The hard part of this site is that it asks for several kinds of chemistry in a small space. The target is a DUF5830 family protein from an unclassified Haladaptatus, and the sequence used here may be just one domain of it. Its helices offer a small greasy patch (L24, A25, I28) next to acidic side chains (E26, D29, E32). Close by are a proline, P38, and two arginines, R42 and R56, and the loop residues T36, N37, G58 and T59 line the edges. A binder has to bury the greasy parts without leaving any of those charges poorly matched. Every structure and every ranking below comes from computation, not from an experiment, so real binding could turn out differently.

Target sequence: MPTRDTVELGVELLSKLELEELTLAEAIDRIETITTNPATTREILDIAEMRGVIERDGTLLRPQSGNYVKFESEVVTKEGEFTCRRCNAAITTGYFIKMQAGELGPFGSSCIRKVTGRD

The starting binder is a 72-residue minibinder. Its helix 1 places K10 and K14 against the acids, with salt bridges from K10 to D29 and from K14 to D29 and E32. Its helix 2 covers the greasy patch with L63, sets L59 against P38, T41 and R42, pairs E62 with R42, and reaches T59 through E70.

Starting design: NKKKIKRLKKTLKKLIRAVKKLIKAIKKFIKVTKNKKSSKKDIKKSKKAVIHYVDQVELYLELFILEAKELQ

The first variant combines E58D and L63E, both on helix 2. In the starting design, E58 makes only slight contact with the target's R42, while L63 sits against L24 and A25. The variant ranks far lower, and the working design stays as it is. The model no longer finds a dependable placement for the binder. A likely reason is that L63E puts a negative charge where the target offers a greasy surface, though the pairing leaves E58D's share unknown.

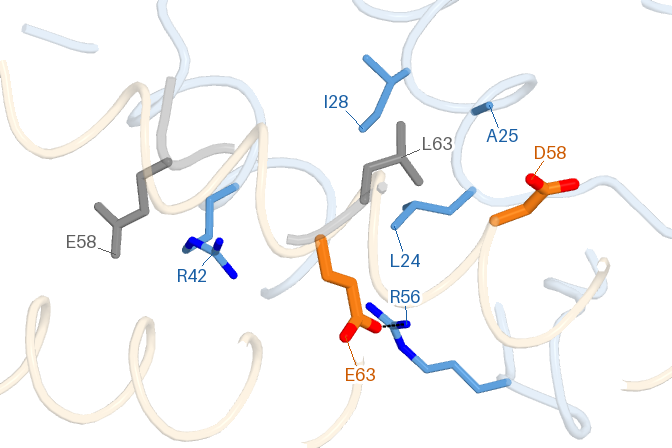
Close-up of L63E and E58D, with the old side chains in gray, the new ones in orange and target residues L24, A25, I28, R42 and R56 in blue. The close-ups each come from a single predicted structure, whose polar contacts are dashed; the text follows the consensus of the predictions, so the two can differ.

Next come H52W and E70D, near opposite ends of helix 2. H52 lightly touches the target's T36, N37 and P38, and E70 hydrogen-bonds to T59 through both that residue's side chain and its backbone. This variant is predicted to bind more weakly, so neither swap is kept. W52 does settle against N37 and P38, but D70 keeps only a faint contact with T59. The shorter acid probably gives up useful reach, and the tryptophan's extra contact doesn't make up for whatever is lost.

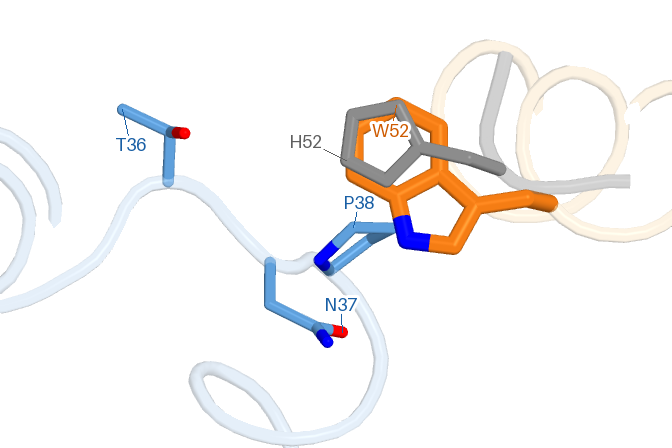
Close-up of H52W beside target residues T36, N37 and P38.

The third variant pairs Y60F with E62D. Y60 hydrogen-bonds to the target's E32, and E62 forms a salt bridge with R42. The pair is predicted to be neutral, and the working design is unchanged. F60 keeps light contact with I28 and E32 without the hydrogen bond, while D62 still pairs with R42. Keeping the negative charge at 62 may be what matters there, more than the length of the side chain.

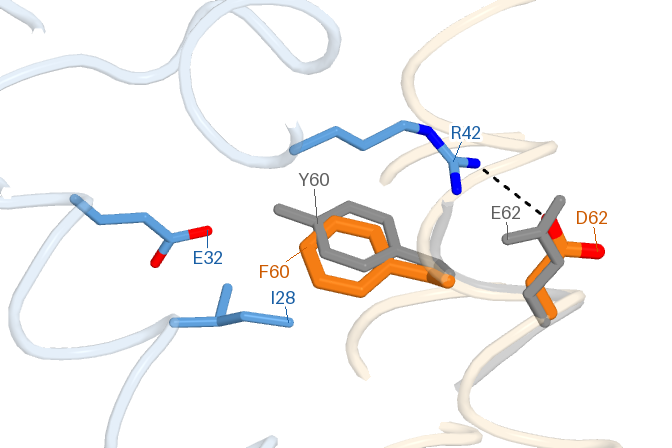
Close-up of Y60F and E62D beside target residues I28, E32 and R42.

Position 52 comes up again with H52Y, once more alongside E70D. The old residues are the same: H52 grazing T36, N37 and P38, and E70 bonded to T59. This time the variant ranks higher, and both swaps carry forward. Y52 rests on N37 and P38, and D70 has the same weak contact with T59 as before. Since E70D is common to this variant and the tryptophan one, the comparison favors tyrosine over tryptophan at 52, perhaps because the smaller ring is easier to fit.

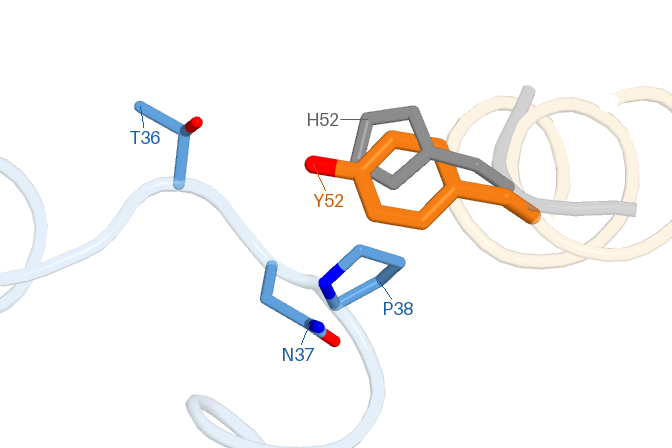
Close-up of H52Y beside target residues T36, N37 and P38.

K14R and D55N are tried together on this new working design. K14, on helix 1, makes salt bridges with the target's D29 and E32, and D55 sits against P38. The outcome is a large drop in rank, and both swaps are discarded. No trustworthy pose remains to show what the new residues do. Arginine keeps the positive charge, so charge alone can't explain a loss at 14; its bulkier head group may fit poorly, but D55N could equally be at fault.

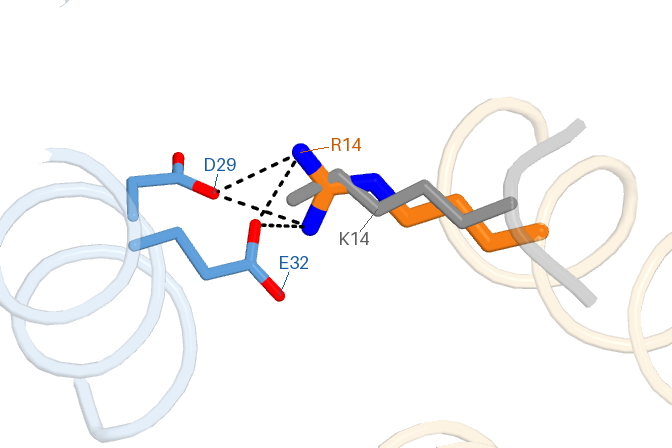
Close-up of K14R beside target residues D29 and E32.

R7F and E67F then add two aromatic rings. In the current working design, R7 lies against the target's A25 and pairs with E26, while E67 makes only slight contact with A25. The variant is predicted to weaken binding greatly, and the working design stands. The model can't place the complex with any confidence. Two bulky rings near the small A25 may crowd the site, and R7F also removes the charge that paired with E26.

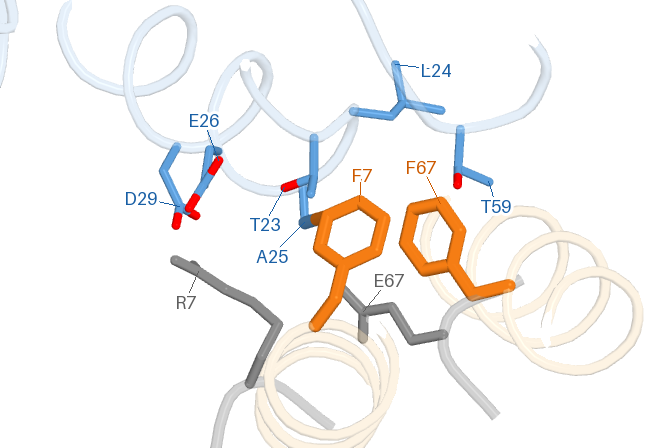
Close-up of R7F and E67F beside target residues T23, L24, A25, E26, D29 and T59.

K36G and E62D make a gentler pair. K36 is in the loop between the helices and has no lasting contact with the target, and E62 pairs with R42. The variant ranks about level with the working design, so nothing changes. G36 also stays clear of the target, and D62 keeps the salt bridge to R42. That fits a loop position that does little at the interface and a site at 62 that accepts either acid.

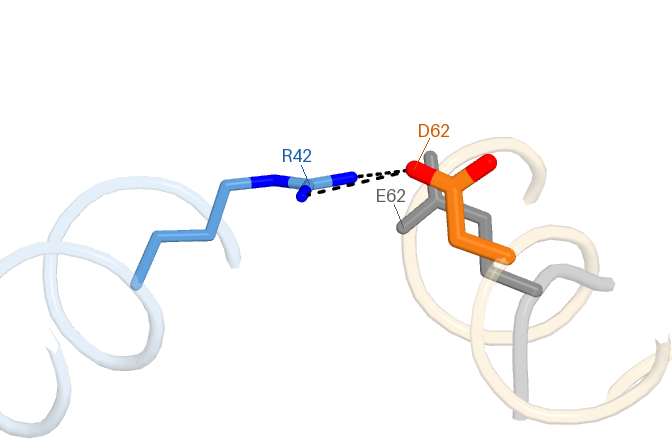
Close-up of E62D beside target residue R42.

E62D returns with L59I. L59 nestles against the target's P38, T41 and R42, and E62 again pairs with R42. This variant ranks far lower and is dropped, with no reliable pose to examine. E62D has been neutral in two other pairings, so suspicion falls on L59I. Isoleucine is as greasy as leucine but branches closer to the backbone, and that change of shape may not suit this pocket.

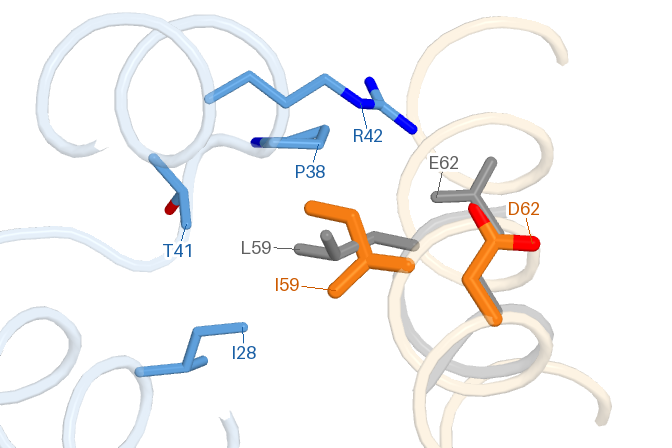
Close-up of L59I and E62D beside target residues I28, P38, T41 and R42.

Y52F and Q56A come next. Y52 sits against N37 and P38, while Q56 touches P38 and hydrogen-bonds to the backbone of T36. The pair is predicted to be beneficial, and both swaps join the working design. F52 keeps the contacts with N37 and P38, and A56 still rests on P38 although the bond to T36 is gone. Elsewhere, E62 gains a salt bridge with R56 and D70 makes firmer contact with T59, while L59 lets go of R42. Less polar side chains around P38 may suit its greasy surface, but the two swaps can't be separated.

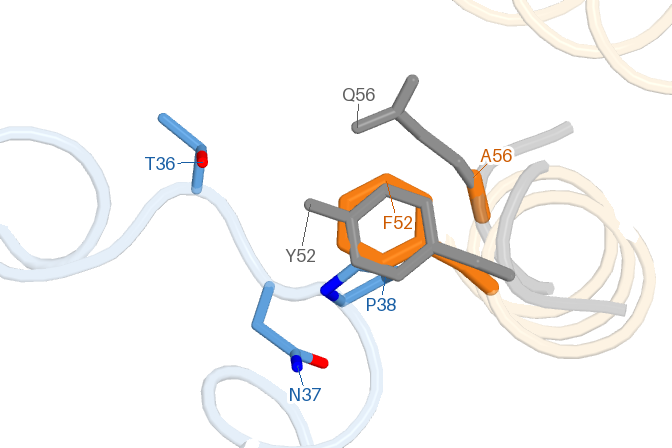
Close-up of Y52F and Q56A beside target residues T36, N37 and P38.

K14Y and L66Q follow. K14 still holds its salt bridges to D29 and E32, and L66 lightly touches L24, R56, G58 and T59 of the target. The variant is predicted to bind far more weakly, and the working design keeps its lysine and leucine. The model offers no confident placement. Tyrosine has no positive charge to set against two acids, which is a plausible cause, though L66Q may contribute.

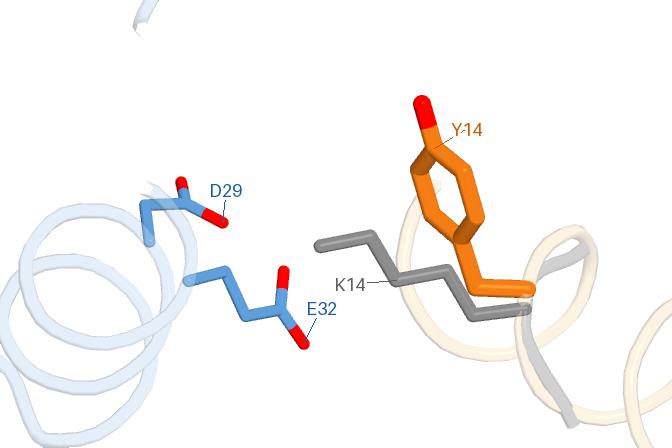
Close-up of K14Y, laid onto the earlier design's pose, beside target residues D29 and E32.

E62Q and L63Y change two neighbors. E62 now makes salt bridges with both R42 and R56, and L63 covers L24 and A25. Together the swaps cause another steep fall in rank, and neither is kept. The pose is again too uncertain to read. Glutamine removes the negative charge facing two arginines, and tyrosine is larger and more polar than leucine. Either could plausibly do the damage.

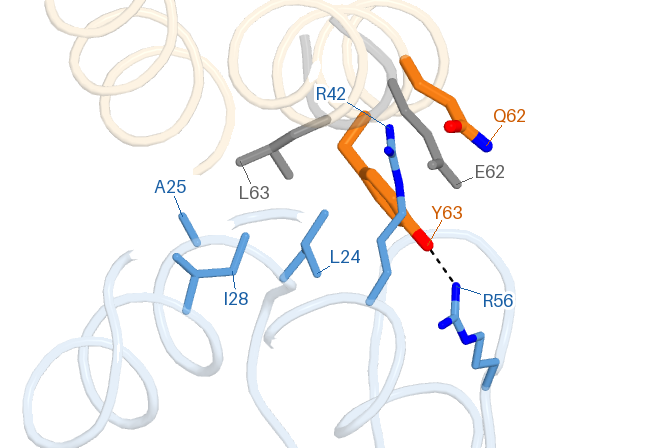
Close-up of L63Y and E62Q beside target residues L24, A25, I28, R42 and R56.

A56G is paired with L66Q. A56 rests on P38, and L66 lightly touches L24, R56, G58 and T59. The variant ranks far lower, so the working design holds. Here there is a pose to inspect, and the binder has shifted in it. G56 only grazes P38, A39 and R42, while Q66 sits against T59. R7 trades its contacts with T23 and A25 for a salt bridge with D29, and F52 loses N37. New contacts appear too, so a simple tally doesn't explain the result; glycine's lack of a side chain and its flexibility within a helix may be part of it.

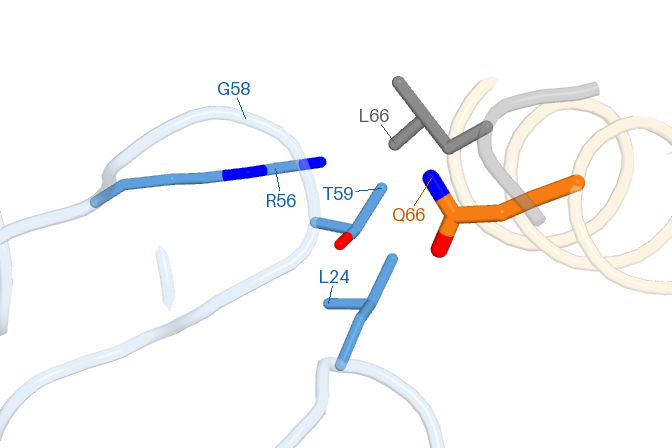
Close-up of L66Q beside target residues L24, R56, G58 and T59.

L66Y and E67L try more greasy surface at the far end of helix 2. L66 has the same light contacts as before, and E67 brushes A25 and T59. The variant is predicted to be strongly deleterious, and both swaps are rejected. No dependable pose comes out. The larger ring at 66 may not fit, but the contacts can't settle which swap is responsible.

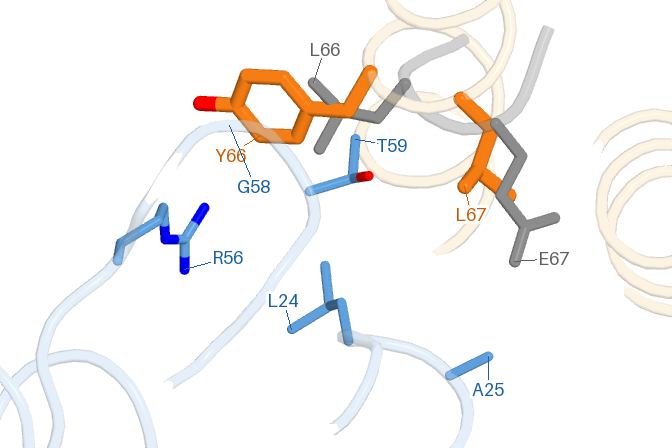
Close-up of L66Y and E67L beside target residues L24, A25, R56, G58 and T59.

L63E gets a second test, now with E67Q. L63 is still against L24 and A25, and E67 still brushes A25 and T59. The result is a large loss in predicted binding, and the working design is unchanged. The pose is unreliable once more. Glutamate at 63 has now done badly with two different partners, which supports the idea that a charge is unwelcome against this greasy patch.

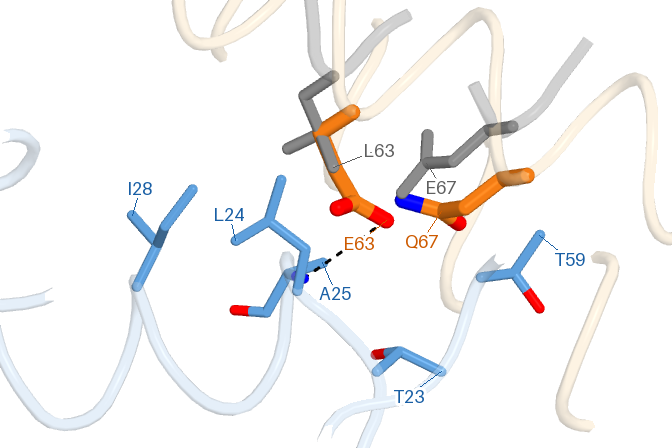
Close-up of L63E and E67Q beside target residues T23, L24, A25, I28 and T59.

L59V and E67P are next. L59 sits against P38 and T41, and E67 makes its usual light contact with A25 and T59. The variant ranks far below the working design, which stays put. Nothing about its placement can be trusted. Proline tends to break helices, and 67 is within helix 2, so E67P alone could explain the failure. Valine is also smaller than leucine and may fill the space at 59 less well.

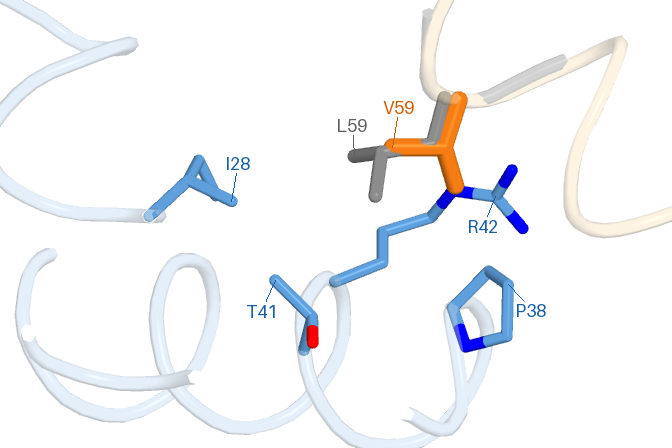
Close-up of L59V beside target residues I28, P38, T41 and R42.

D55L and E58R alter the charge along helix 2. D55 sits against P38 and A39, and E58 lies near R42 with little contact. The pair is predicted to weaken binding by a wide margin and is not kept. L55 still touches P38, but R58 brings a positive charge close to the target's own R42, and E62 loses its salt bridge with R56. Repulsion between like charges is a reasonable explanation, though D55L can't be cleared.

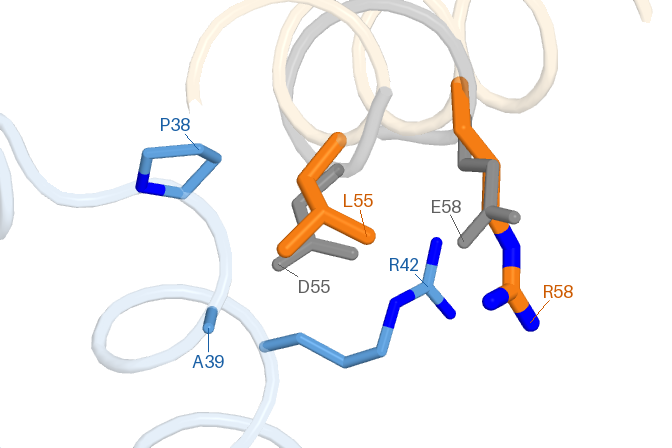
Close-up of D55L and E58R beside target residues P38, A39 and R42.

R7I is paired with E62D. R7 lies against T23 and A25 in the current working design, and E62 pairs with R42 and R56. This variant is predicted to bind more tightly, and both swaps carry forward. I7 touches T23 and A25 only lightly, D62 keeps R42 but loses R56, and D70 gains a hydrogen bond to T59. The contacts don't clearly account for the gain. One possibility is that a greasy side chain suits the edge of this patch better than a charged one.

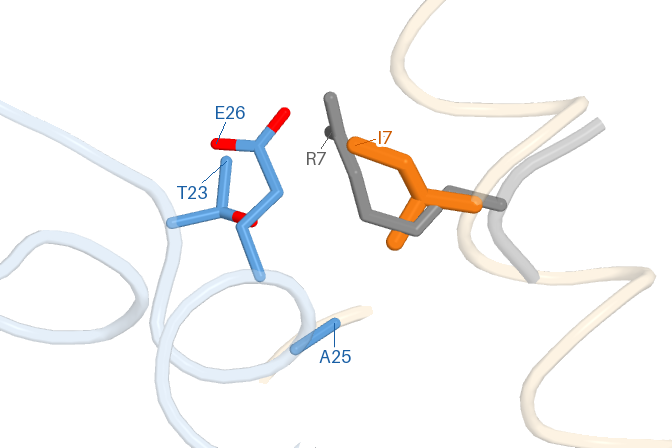
Close-up of R7I beside target residues T23, A25 and E26.

A56Q and L66D are tested on that design. A56 rests on P38, and L66 lightly touches L24, R56, G58 and T59. The variant ranks lower, and the working design keeps both of its residues. Q56 only skims T36 and P38, D66 only skims T59, and L59 regains R42. Swapping two nonpolar residues for polar ones probably weakens the fit around P38 and L24, but the shares can't be divided.

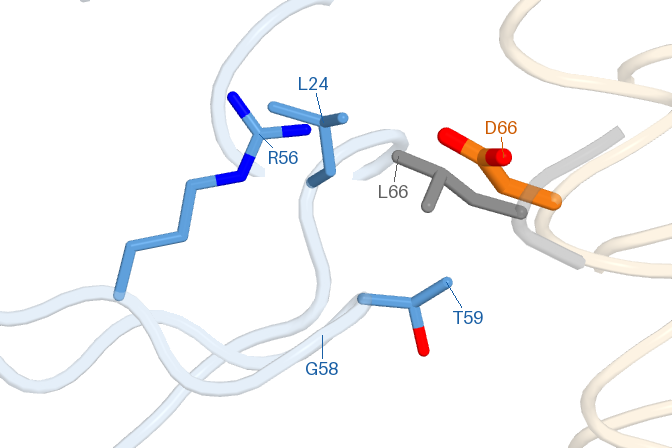
Close-up of L66D beside target residues L24, R56, G58 and T59.

That leaves the variant with R7I and E62D as the overall best. Relative to the start it carries R7I, H52F, Q56A, E62D and E70D, and it ranks far higher, with a confidently predicted interface.

Final design: NKKKIKILKKTLKKLIRAVKKLIKAIKKFIKVTKNKKSSKKDIKKSKKAVIFYVDAVELYLDLFILEAKDLQ

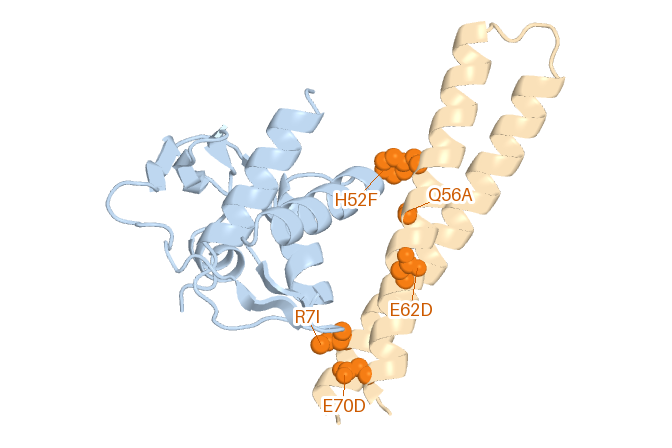
The whole final complex, with the target in pale blue, the binder in pale orange and the side chains that differ from the start as orange spheres.

So what does this target want from a binder? The predictions favor leucine at 63, over L24 and A25: glutamate and tyrosine both coincide with large losses, though always with a partner swap. Leucine at 59, against P38 and T41, looks just as particular, since isoleucine and valine both fail in pairs. At 52, a mid-sized aromatic ring on N37 and P38 is favored, with tyrosine ahead of tryptophan and phenylalanine part of a further gain. Alanine at 56 does better in its pairings than glycine or glutamine do in theirs.

For charge, keep lysine at 14 facing D29 and E32, and keep K10 on D29, which is never varied here. An acid at 62 answers R42, and aspartate serves about as well as glutamate. Avoid adding positive charge near R42. Aspartate at 70 is compatible with the best design, but its own effect is never isolated. Leave L66, D55 and E67 alone unless you can test them singly, because every change there comes with a loss and a partner. Position 7 tolerates isoleucine, while phenylalanine fails alongside E67F. The hydrogen bond from Y60 to E32 seems dispensable in the one pair that removes it.